# Reshaping an antibody against a Streptomyces carrier protein

The target is a carrier domain-containing protein from Streptomyces, and the sequence used here may represent just one of its domains. The antibody's site spans helices and their connecting loops, with a mix of charged, polar and hydrophobic surface.

Target sequence: MAEVRDQIRSFIIKEILKGGSEDDLADDLNLRESGVLNSLATMQLVTFIEDEFGIDVALHDPRLHFTTVTHLTQYVKDRQAQPDER

The binder is an antibody Fv, made of a heavy and a light variable domain.

Starting design: VH: QVQLLESGGKLVKPGGSLRLSCAASGFTFSRYSMIWIRQAPGKGLEWISYISVVRGQTIYADSLMGRFTISRDNAKNSLYLQMNSLRTEDTAVYYCARGPNGVDEETGELKYDEHWGQGTLVTVSS VL: DIVMTQSPLSLPVTPGEPASISCRSSQSLLLGKFMTLLEWYLQKPGQSPQLLIYLEDIRASGVPDRFSGSGSGTDFTLKISRVEAEDAGVYYCMQSLEDPRTFGGGTKVEIK

Folding the sequences together gives this model.
Amino acid sequence: MAEVRDQIRSFIIKEILKGGSEDDLADDLNLRESGVLNSLATMQLVTFIEDEFGIDVALHDPRLHFTTVTHLTQYVKDRQAQPDER
Amino acid sequence: QVQLLESGGKLVKPGGSLRLSCAASGFTFSRYSMIWIRQAPGKGLEWISYISVVRGQTIYADSLMGRFTISRDNAKNSLYLQMNSLRTEDTAVYYCARGPNGVDEETGELKYDEHWGQGTLVTVSS
Amino acid sequence: DIVMTQSPLSLPVTPGEPASISCRSSQSLLLGKFMTLLEWYLQKPGQSPQLLIYLEDIRASGVPDRFSGSGSGTDFTLKISRVEAEDAGVYYCMQSLEDPRTFGGGTKVEIK
């Protein structure tokens, strides 16, 4: 099974950055300040996270977690440990 | 200490060209996107151009009509704005800025601040 | 481009009194069901602009708690609970939802 980190990184590199190497995306790189996440890219990433991991992002305020791959990975892992209820 | 210092502003005639510089220090310049903002005398702020970290994507305000080019030299910690076909409407103080959302490079903790330079005046007049 | 409209254009205030500044966007600034991409800036006389509020309602580092932001997807308010002399200047809202980012026209706060 792919780790959450690897799935998030693969999506960003493939779909947002449209290819490139693993070295283009450091885990501690600020995604908004570096230009990786503009508004469209943010919506693409949110959709991916909701579909891939079964998370409803609106139920928890993620505003300060969409900052680095490291913080986002931890956010997803925390939500998997305490799944959303419908 | 984060510092941004713009230079190169001067009086130029309409139709002329000018290159602005922004010298950066106190942070890892290559890890941040950079922005140019201008303010005409007695007027409001106008966001005009942006350059990203990853792959150097550039964005311009439509008002520039393709006349300006943003660039950076990470080895020199410098941001540039090449301005061509200058018009009187381009008269403004030009600021460089590092965006408002940062991460402490040593700890990885969220550090939310924003830094602007002092500005450099460009006057376009006959 | 998203149009940002501020009111009032000028706001004289007495020290110690509250102040309220309005900003309206031409479209919703809500992204991903959870982020409203609106910022507030202050430009004090003779100074570069400084960030006050980001993401609609979060104070930037070092900004006193007398400043607060609120709003909906298109209507936003900056409040100063007790205006002080150093709060004089021009306040701008800015949307960061779409590039190019755009500022409101500004509200000049003057101390009477």

Binder residues are labelled heavy or light and numbered sequentially along each chain, not by an antibody scheme. Every structure and binding effect here is computed rather than measured. Each candidate is built from the current lead, the best design so far, and compared with it.

## 1. Light D57Y

Is light D57Y worth making?

Prediction: Probably not, as binding is expected to fall.

Light Asp57, in CDR-L2, forms a salt bridge with target Arg63. Tyrosine replaces its negative charge with a bulky neutral ring, which plausibly costs that attraction. The candidate cannot be placed reliably on the target, so its new contacts are unknown. The starting design remains the lead.

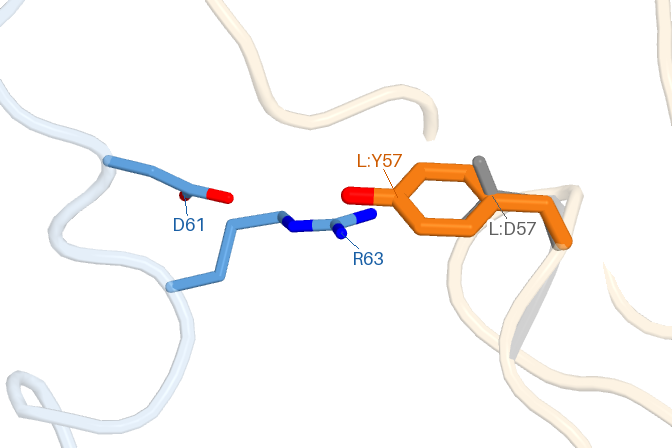
Light D57Y overlaid on the earlier pose near target Asp61 and Arg63, with the old side chain gray, the new one orange and target residues blue. Here and below, any dashes link polar atoms that lie close in one sampled model; some don't hold up in repeat predictions, and the text doesn't count them.

## 2. Heavy S52D

How does heavy S52D affect the favourability of binding?

Prediction: It stays about the same.

Heavy Ser52, in CDR-H2, only grazes target Ser34 and Gly35, and aspartate does likewise. The added charge appears to find neither a partner nor an obstacle. The change is not kept.

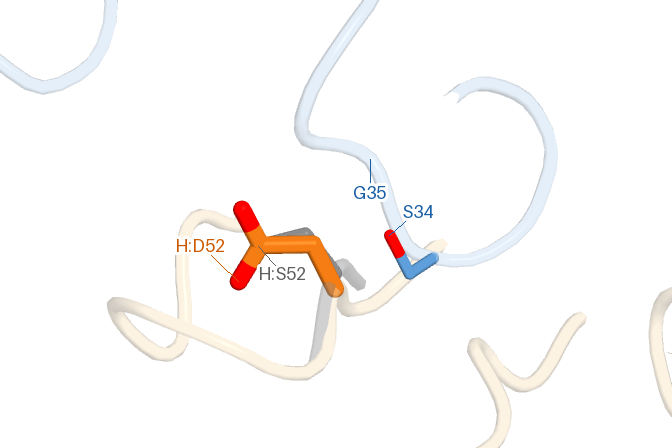
Heavy S52D beside target Ser34 and Gly35.

## 3. Heavy V54I and N101K

Are heavy V54I and N101K together likely to hurt the interaction?

Prediction: Yes, modelled binding suffers badly.

In the current lead, heavy Val54 of CDR-H2 nestles against target Leu17 and Val36, while heavy Asn101 of CDR-H3 makes a backbone hydrogen bond to target Glu33. Isoleucine might crowd the hydrophobic contact, or the long, charged lysine might disturb CDR-H3. With no dependable structure and neither change tried alone, the blame cannot be divided. Both are dropped.

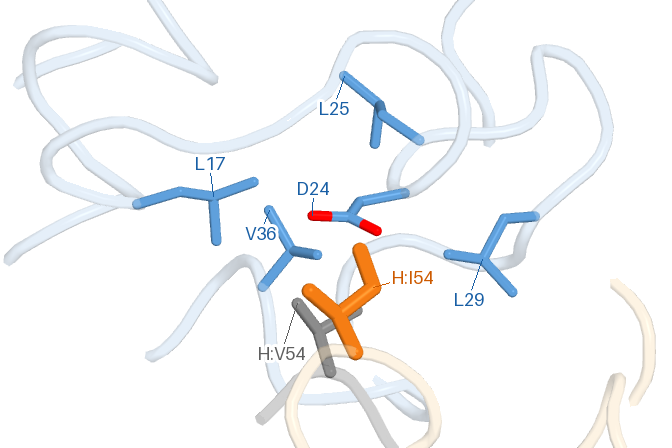
Heavy V54I among target Leu17, Asp24, Leu25, Leu29 and Val36.

## 4. Heavy Y32T

If built, would heavy Y32T beat the current lead?

Prediction: Probably not; they would be about even.

Heavy Tyr32, in CDR-H1, makes only glancing contact with target Glu33, as does the smaller threonine. The aromatic ring seems to contribute little to this interface. The lead is unchanged.

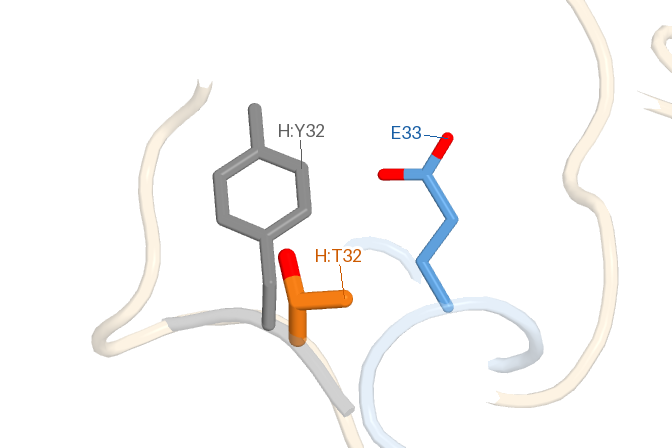
Heavy Y32T next to target Glu33.

## 5. Heavy S33Y and light F34E

Is it worth pairing heavy S33Y with light F34E?

Prediction: Probably not; computed binding weakens.

Heavy Ser33, in CDR-H1, hydrogen-bonds to the backbone of target Glu33, a close approach that may leave little room for tyrosine. Light Phe34, in CDR-L1, rests against target Val46 and Pro62, a nonpolar surface with little to offer glutamate. Either change could be responsible, and the candidate's placement is uncertain. Neither is carried forward.

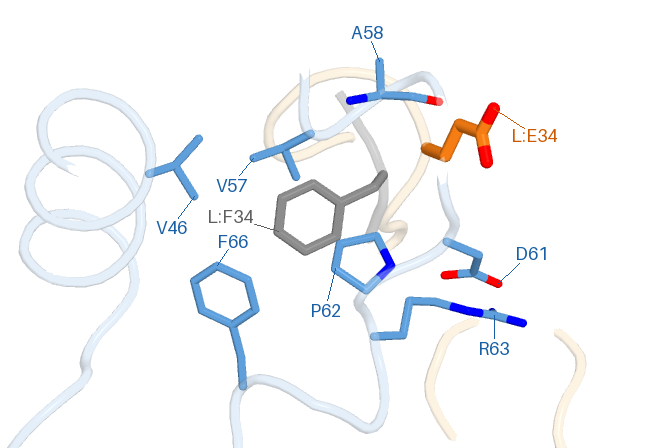
Light F34E superimposed on the earlier pose, near target residues including Val46, Val57 and Pro62.

## 6. Heavy R55G

What does heavy R55G do to the energetics of binding?

Prediction: They become less favourable.

Heavy Arg55, in CDR-H2, hydrogen-bonds to the backbone of target Leu17 and Gly19 and forms a salt bridge with target Asp24. Glycine has no side chain to do this work and may also loosen the loop, though no trustworthy structure emerges to show it. Arginine stays.

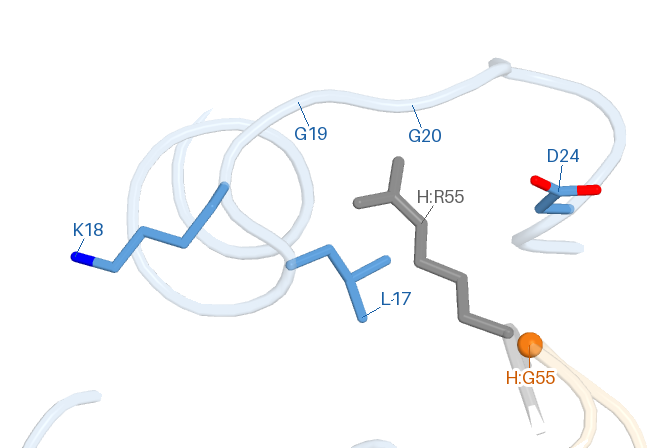
Heavy R55G with target Leu17, Lys18, Gly19, Gly20 and Asp24.

## 7. Light D57W

Is light D57W likely to harm binding?

Prediction: Yes, it likely does.

Tryptophan cannot reproduce the salt bridge from light Asp57 to target Arg63, and its own position is unresolved. Aromatic rings can stack against arginine, but both tyrosine and tryptophan fall short here, suggesting that a compact negative charge is the better partner. Aspartate is retained.

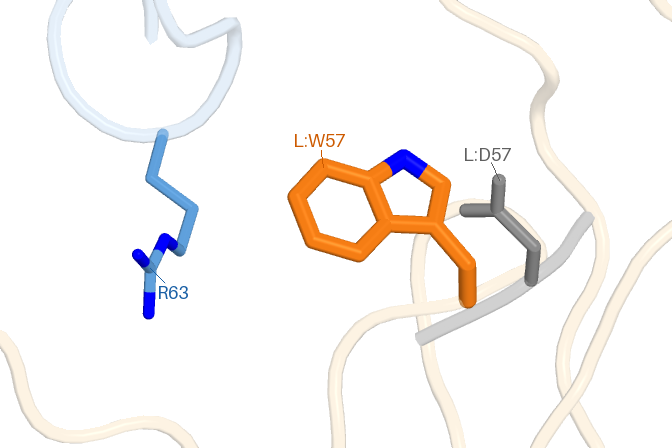
Light D57W beside target Arg63.

## 8. Light F34D

Would a candidate carrying light F34D outperform the current lead?

Prediction: Probably not; it would bind less well.

The ring that covers target Val46 and Pro62 gives way to a short, charged side chain. No reliable bound arrangement results, but stripping water from a carboxylate against nonpolar surface is generally costly. That reading also fits the earlier pair containing light F34E. Phenylalanine stays.

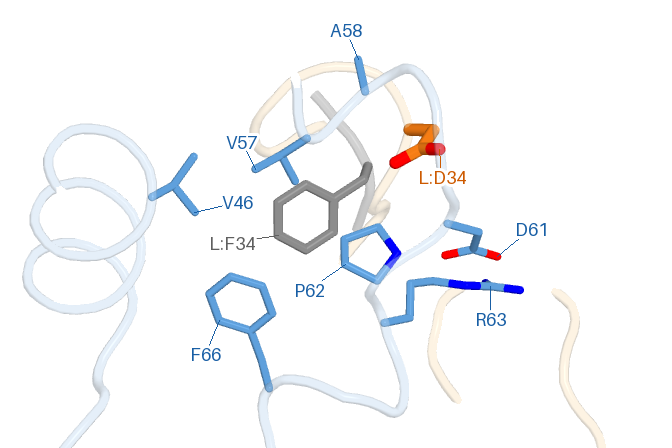
Light F34D laid over the earlier pose, with target Val46, Val57 and Pro62 among its neighbours.

## 9. Heavy L110R

Would heavy L110R be worthwhile?

Prediction: Not for binding, where little difference is expected.

Heavy Leu110, in CDR-H3, leans on target Thr67, whereas arginine lies against target Leu64. Elsewhere, heavy Tyr50 gains a hydrogen bond to the backbone of target Gly35, and light Leu55 loses its packing with target Arg63. Arginine's long hydrocarbon stem may stand in for leucine, with gains and losses roughly cancelling. The change is set aside.

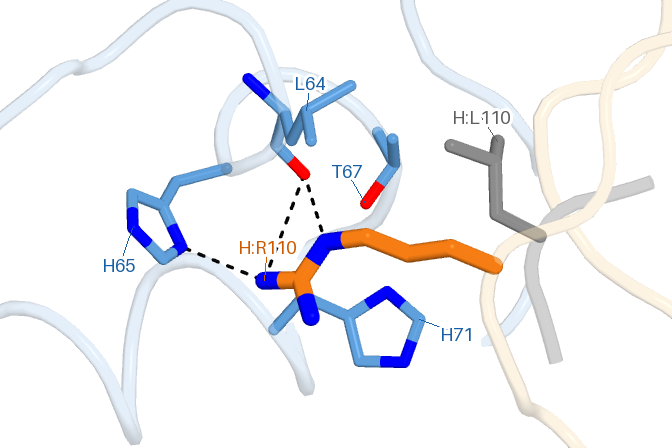
Heavy L110R near target Leu64, His65, Thr67 and His71.

## 10. Light L37F

How does the favourability of binding respond to light L37F?

Prediction: It goes up.

Light Leu37, in CDR-L1, scarcely reaches target Arg32 and Ser39. The larger phenylalanine settles against that arginine, whose flat, charged end and long stem generally suit an aromatic neighbour. Heavy Tyr50 also gains hydrogen bonds to the backbone of target Glu33 and Gly35, and heavy Val53 meets target Leu29, suggesting a closer overall fit. This candidate becomes the current lead.

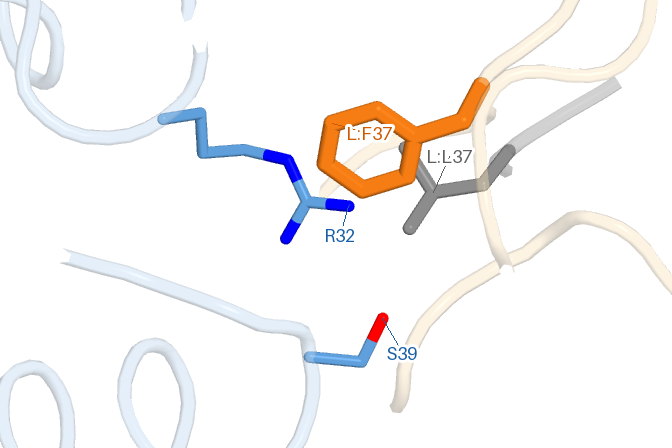
Light L37F alongside target Arg32 and Ser39.

## 11. Heavy R31V and light F34W

Would heavy R31V with light F34W damage the interaction?

Prediction: Yes, a large loss is expected.

Valine cannot keep the salt bridge between heavy Arg31, in CDR-H1, and target Asp28. Light Phe34 now contacts target Val46, Val57 and Pro62, where tryptophan would preserve aromatic character but might be too large. The candidate has no clear binding geometry, and the two effects cannot be separated. Both changes are discarded.

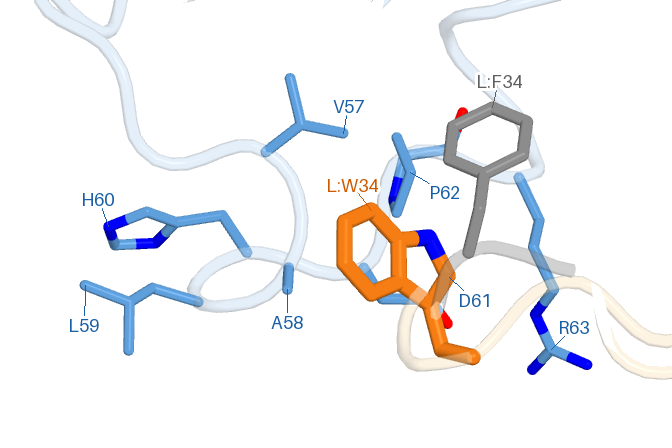
Light F34W overlaid on the earlier pose, beside the target stretch from Val57 to Arg63.

## 12. Heavy V54R and light F37S

If made together, would heavy V54R and light F37S beat the current lead?

Prediction: Probably not; the candidate would fall far short.

Arginine brings a charge to where heavy Val54 meets hydrophobic target Leu17 and Val36. Serine removes the light Phe37 ring from beside target Arg32. Either could plausibly spoil the fit, but the new contacts cannot be established and neither change is isolated. The lead holds.

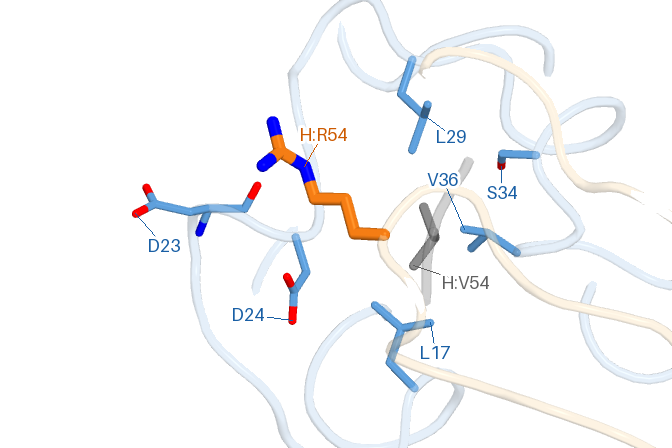
Heavy V54R amid target residues including Leu17, Asp24 and Val36.

## 13. Heavy G99A

Is heavy G99A a change worth having?

Prediction: Probably, yes. A large gain in binding is computed.

Heavy Gly99, in CDR-H3, has no persistent target contact, and alanine merely brushes target Glu33. More happens further along the loop: heavy Asn101 gains packing with target Leu29 and a hydrogen bond to the backbone of target Asn30, while the backbone of heavy Gly108 bonds to target His71.

In exchange, heavy Val53 loses its contact with target Leu29 and its backbone hydrogen bond to target Ser34, and heavy Leu110 leaves target Leu64. Alanine restricts a backbone more than glycine does, so it may steer the loop toward a better-fitting shape. This is the new lead, with light L37F retained.

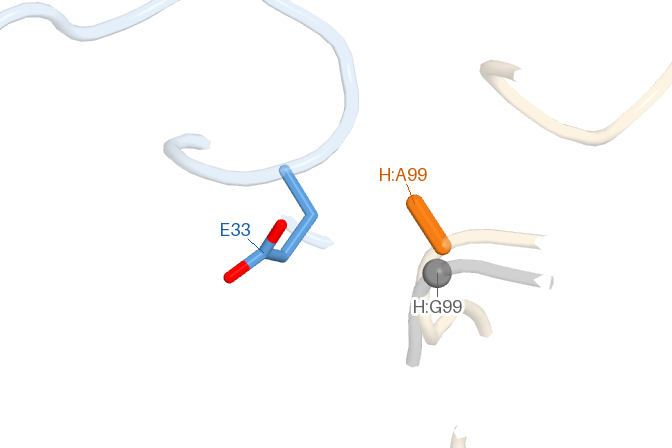
Heavy G99A close to target Glu33.

## 14. Light L55F

How are the energetics of binding affected by light L55F?

Prediction: They are essentially unaffected.

Light Leu55, in CDR-L2, lies against target Arg63 and makes a backbone hydrogen bond to it. Phenylalanine preserves this and also reaches target Leu64 and Thr67. The contacts do not explain why the extra packing brings no benefit. Leucine stays.

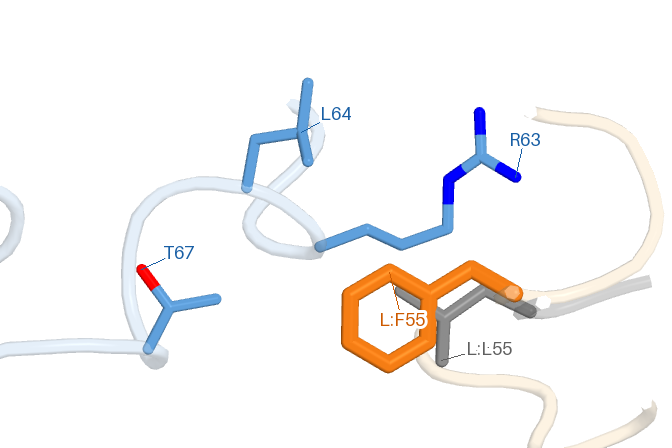
Light L55F with target Arg63, Leu64 and Thr67.

## 15. Light F37Q

Is light F37Q likely to weaken the interaction?

Prediction: Yes, and by a wide margin.

Glutamine trades the ring's packing against target Arg32 for a hydrogen bond to the same residue, and light Phe34 loses contact with target Met43. A hydrogen bond that competes with water may be poor compensation for a broad aromatic surface. This agrees with phenylalanine's advantage over leucine and is compatible with the pair containing light F37S. The ring is kept.

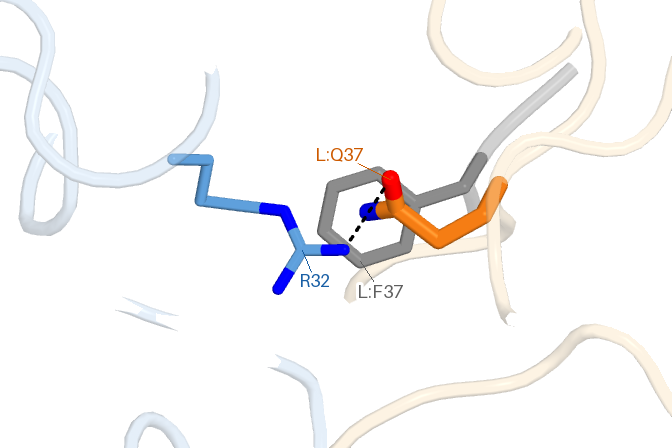
Light F37Q beside target Arg32.

## 16. Heavy V103L and E114H

Would a candidate with heavy V103L and E114H bind better than the current lead?

Prediction: Most likely, yes.

Both positions lie in CDR-H3. Heavy Val103 touches target Asp28, and the longer leucine holds that contact while extending to target Thr68, Thr70 and His71. Neither glutamate nor histidine at heavy position 114 contacts the target consistently. Light Glu39 also ends up near target Glu33, a potentially repulsive pairing.

Leucine's reach is the visible explanation, but removing a negative charge at heavy position 114 could matter indirectly, so the credit belongs to the pair. Both changes are carried forward.

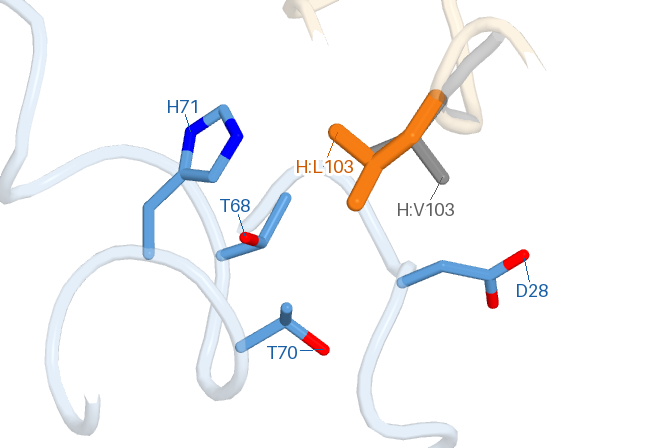
Heavy V103L among target Asp28, Thr68, Thr70 and His71.

## The resulting design

The best design combines light L37F with heavy G99A, V103L and E114H. It is predicted to bind far better than the starting design, and its interface is modelled with confidence.

Final sequence: VH: QVQLLESGGKLVKPGGSLRLSCAASGFTFSRYSMIWIRQAPGKGLEWISYISVVRGQTIYADSLMGRFTISRDNAKNSLYLQMNSLRTEDTAVYYCARAPNGLDEETGELKYDHHWGQGTLVTVSS VL: DIVMTQSPLSLPVTPGEPASISCRSSQSLLLGKFMTFLEWYLQKPGQSPQLLIYLEDIRASGVPDRFSGSGSGTDFTLKISRVEAEDAGVYYCMQSLEDPRTFGGGTKVEIK

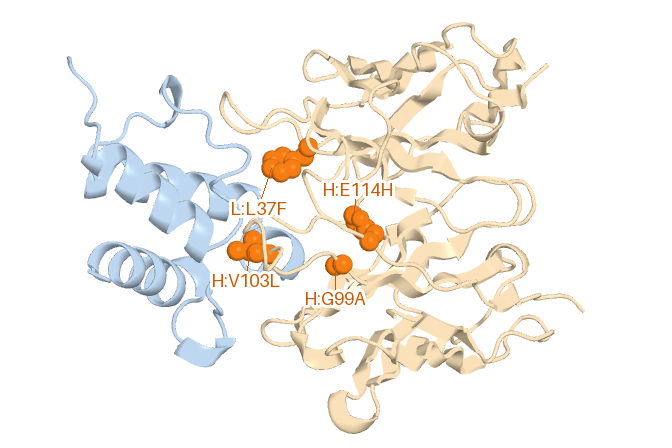
The whole final complex, with the target pale blue, the binder pale orange and side chains that differ from the start as orange spheres.

## What this target wants from a binder

Around target Arg32, the predictions favour an aromatic ring at light position 37 over leucine or glutamine. Neighbouring target Glu33 takes polar partners: heavy Ser33 and Tyr50 bond to its backbone, heavy Tyr112 hydrogen-bonds to it, and light Arg101 supplies a salt bridge. In CDR-H3, they favour alanine over glycine at heavy position 99, along with the pairing of heavy Leu103, which reaches toward target His71, and heavy His114.

Elsewhere, they favour keeping light Asp57 opposite target Arg63, heavy Arg55 against the backbone of target Leu17 and Gly19, and light Phe34 on the hydrophobic patch around target Val46 and Pro62. Retaining heavy Arg31, Ser33, Val54 and Asn101 also looks prudent, though that evidence comes only from paired changes.

The substitutions tried at heavy positions 32, 52 and 110 and light position 55 make little computed difference. The changes to avoid, on these predictions, are those that put charge on the hydrophobic patch, remove a well-partnered charged side chain, or exchange aromatic packing against target Arg32 for a polar contact.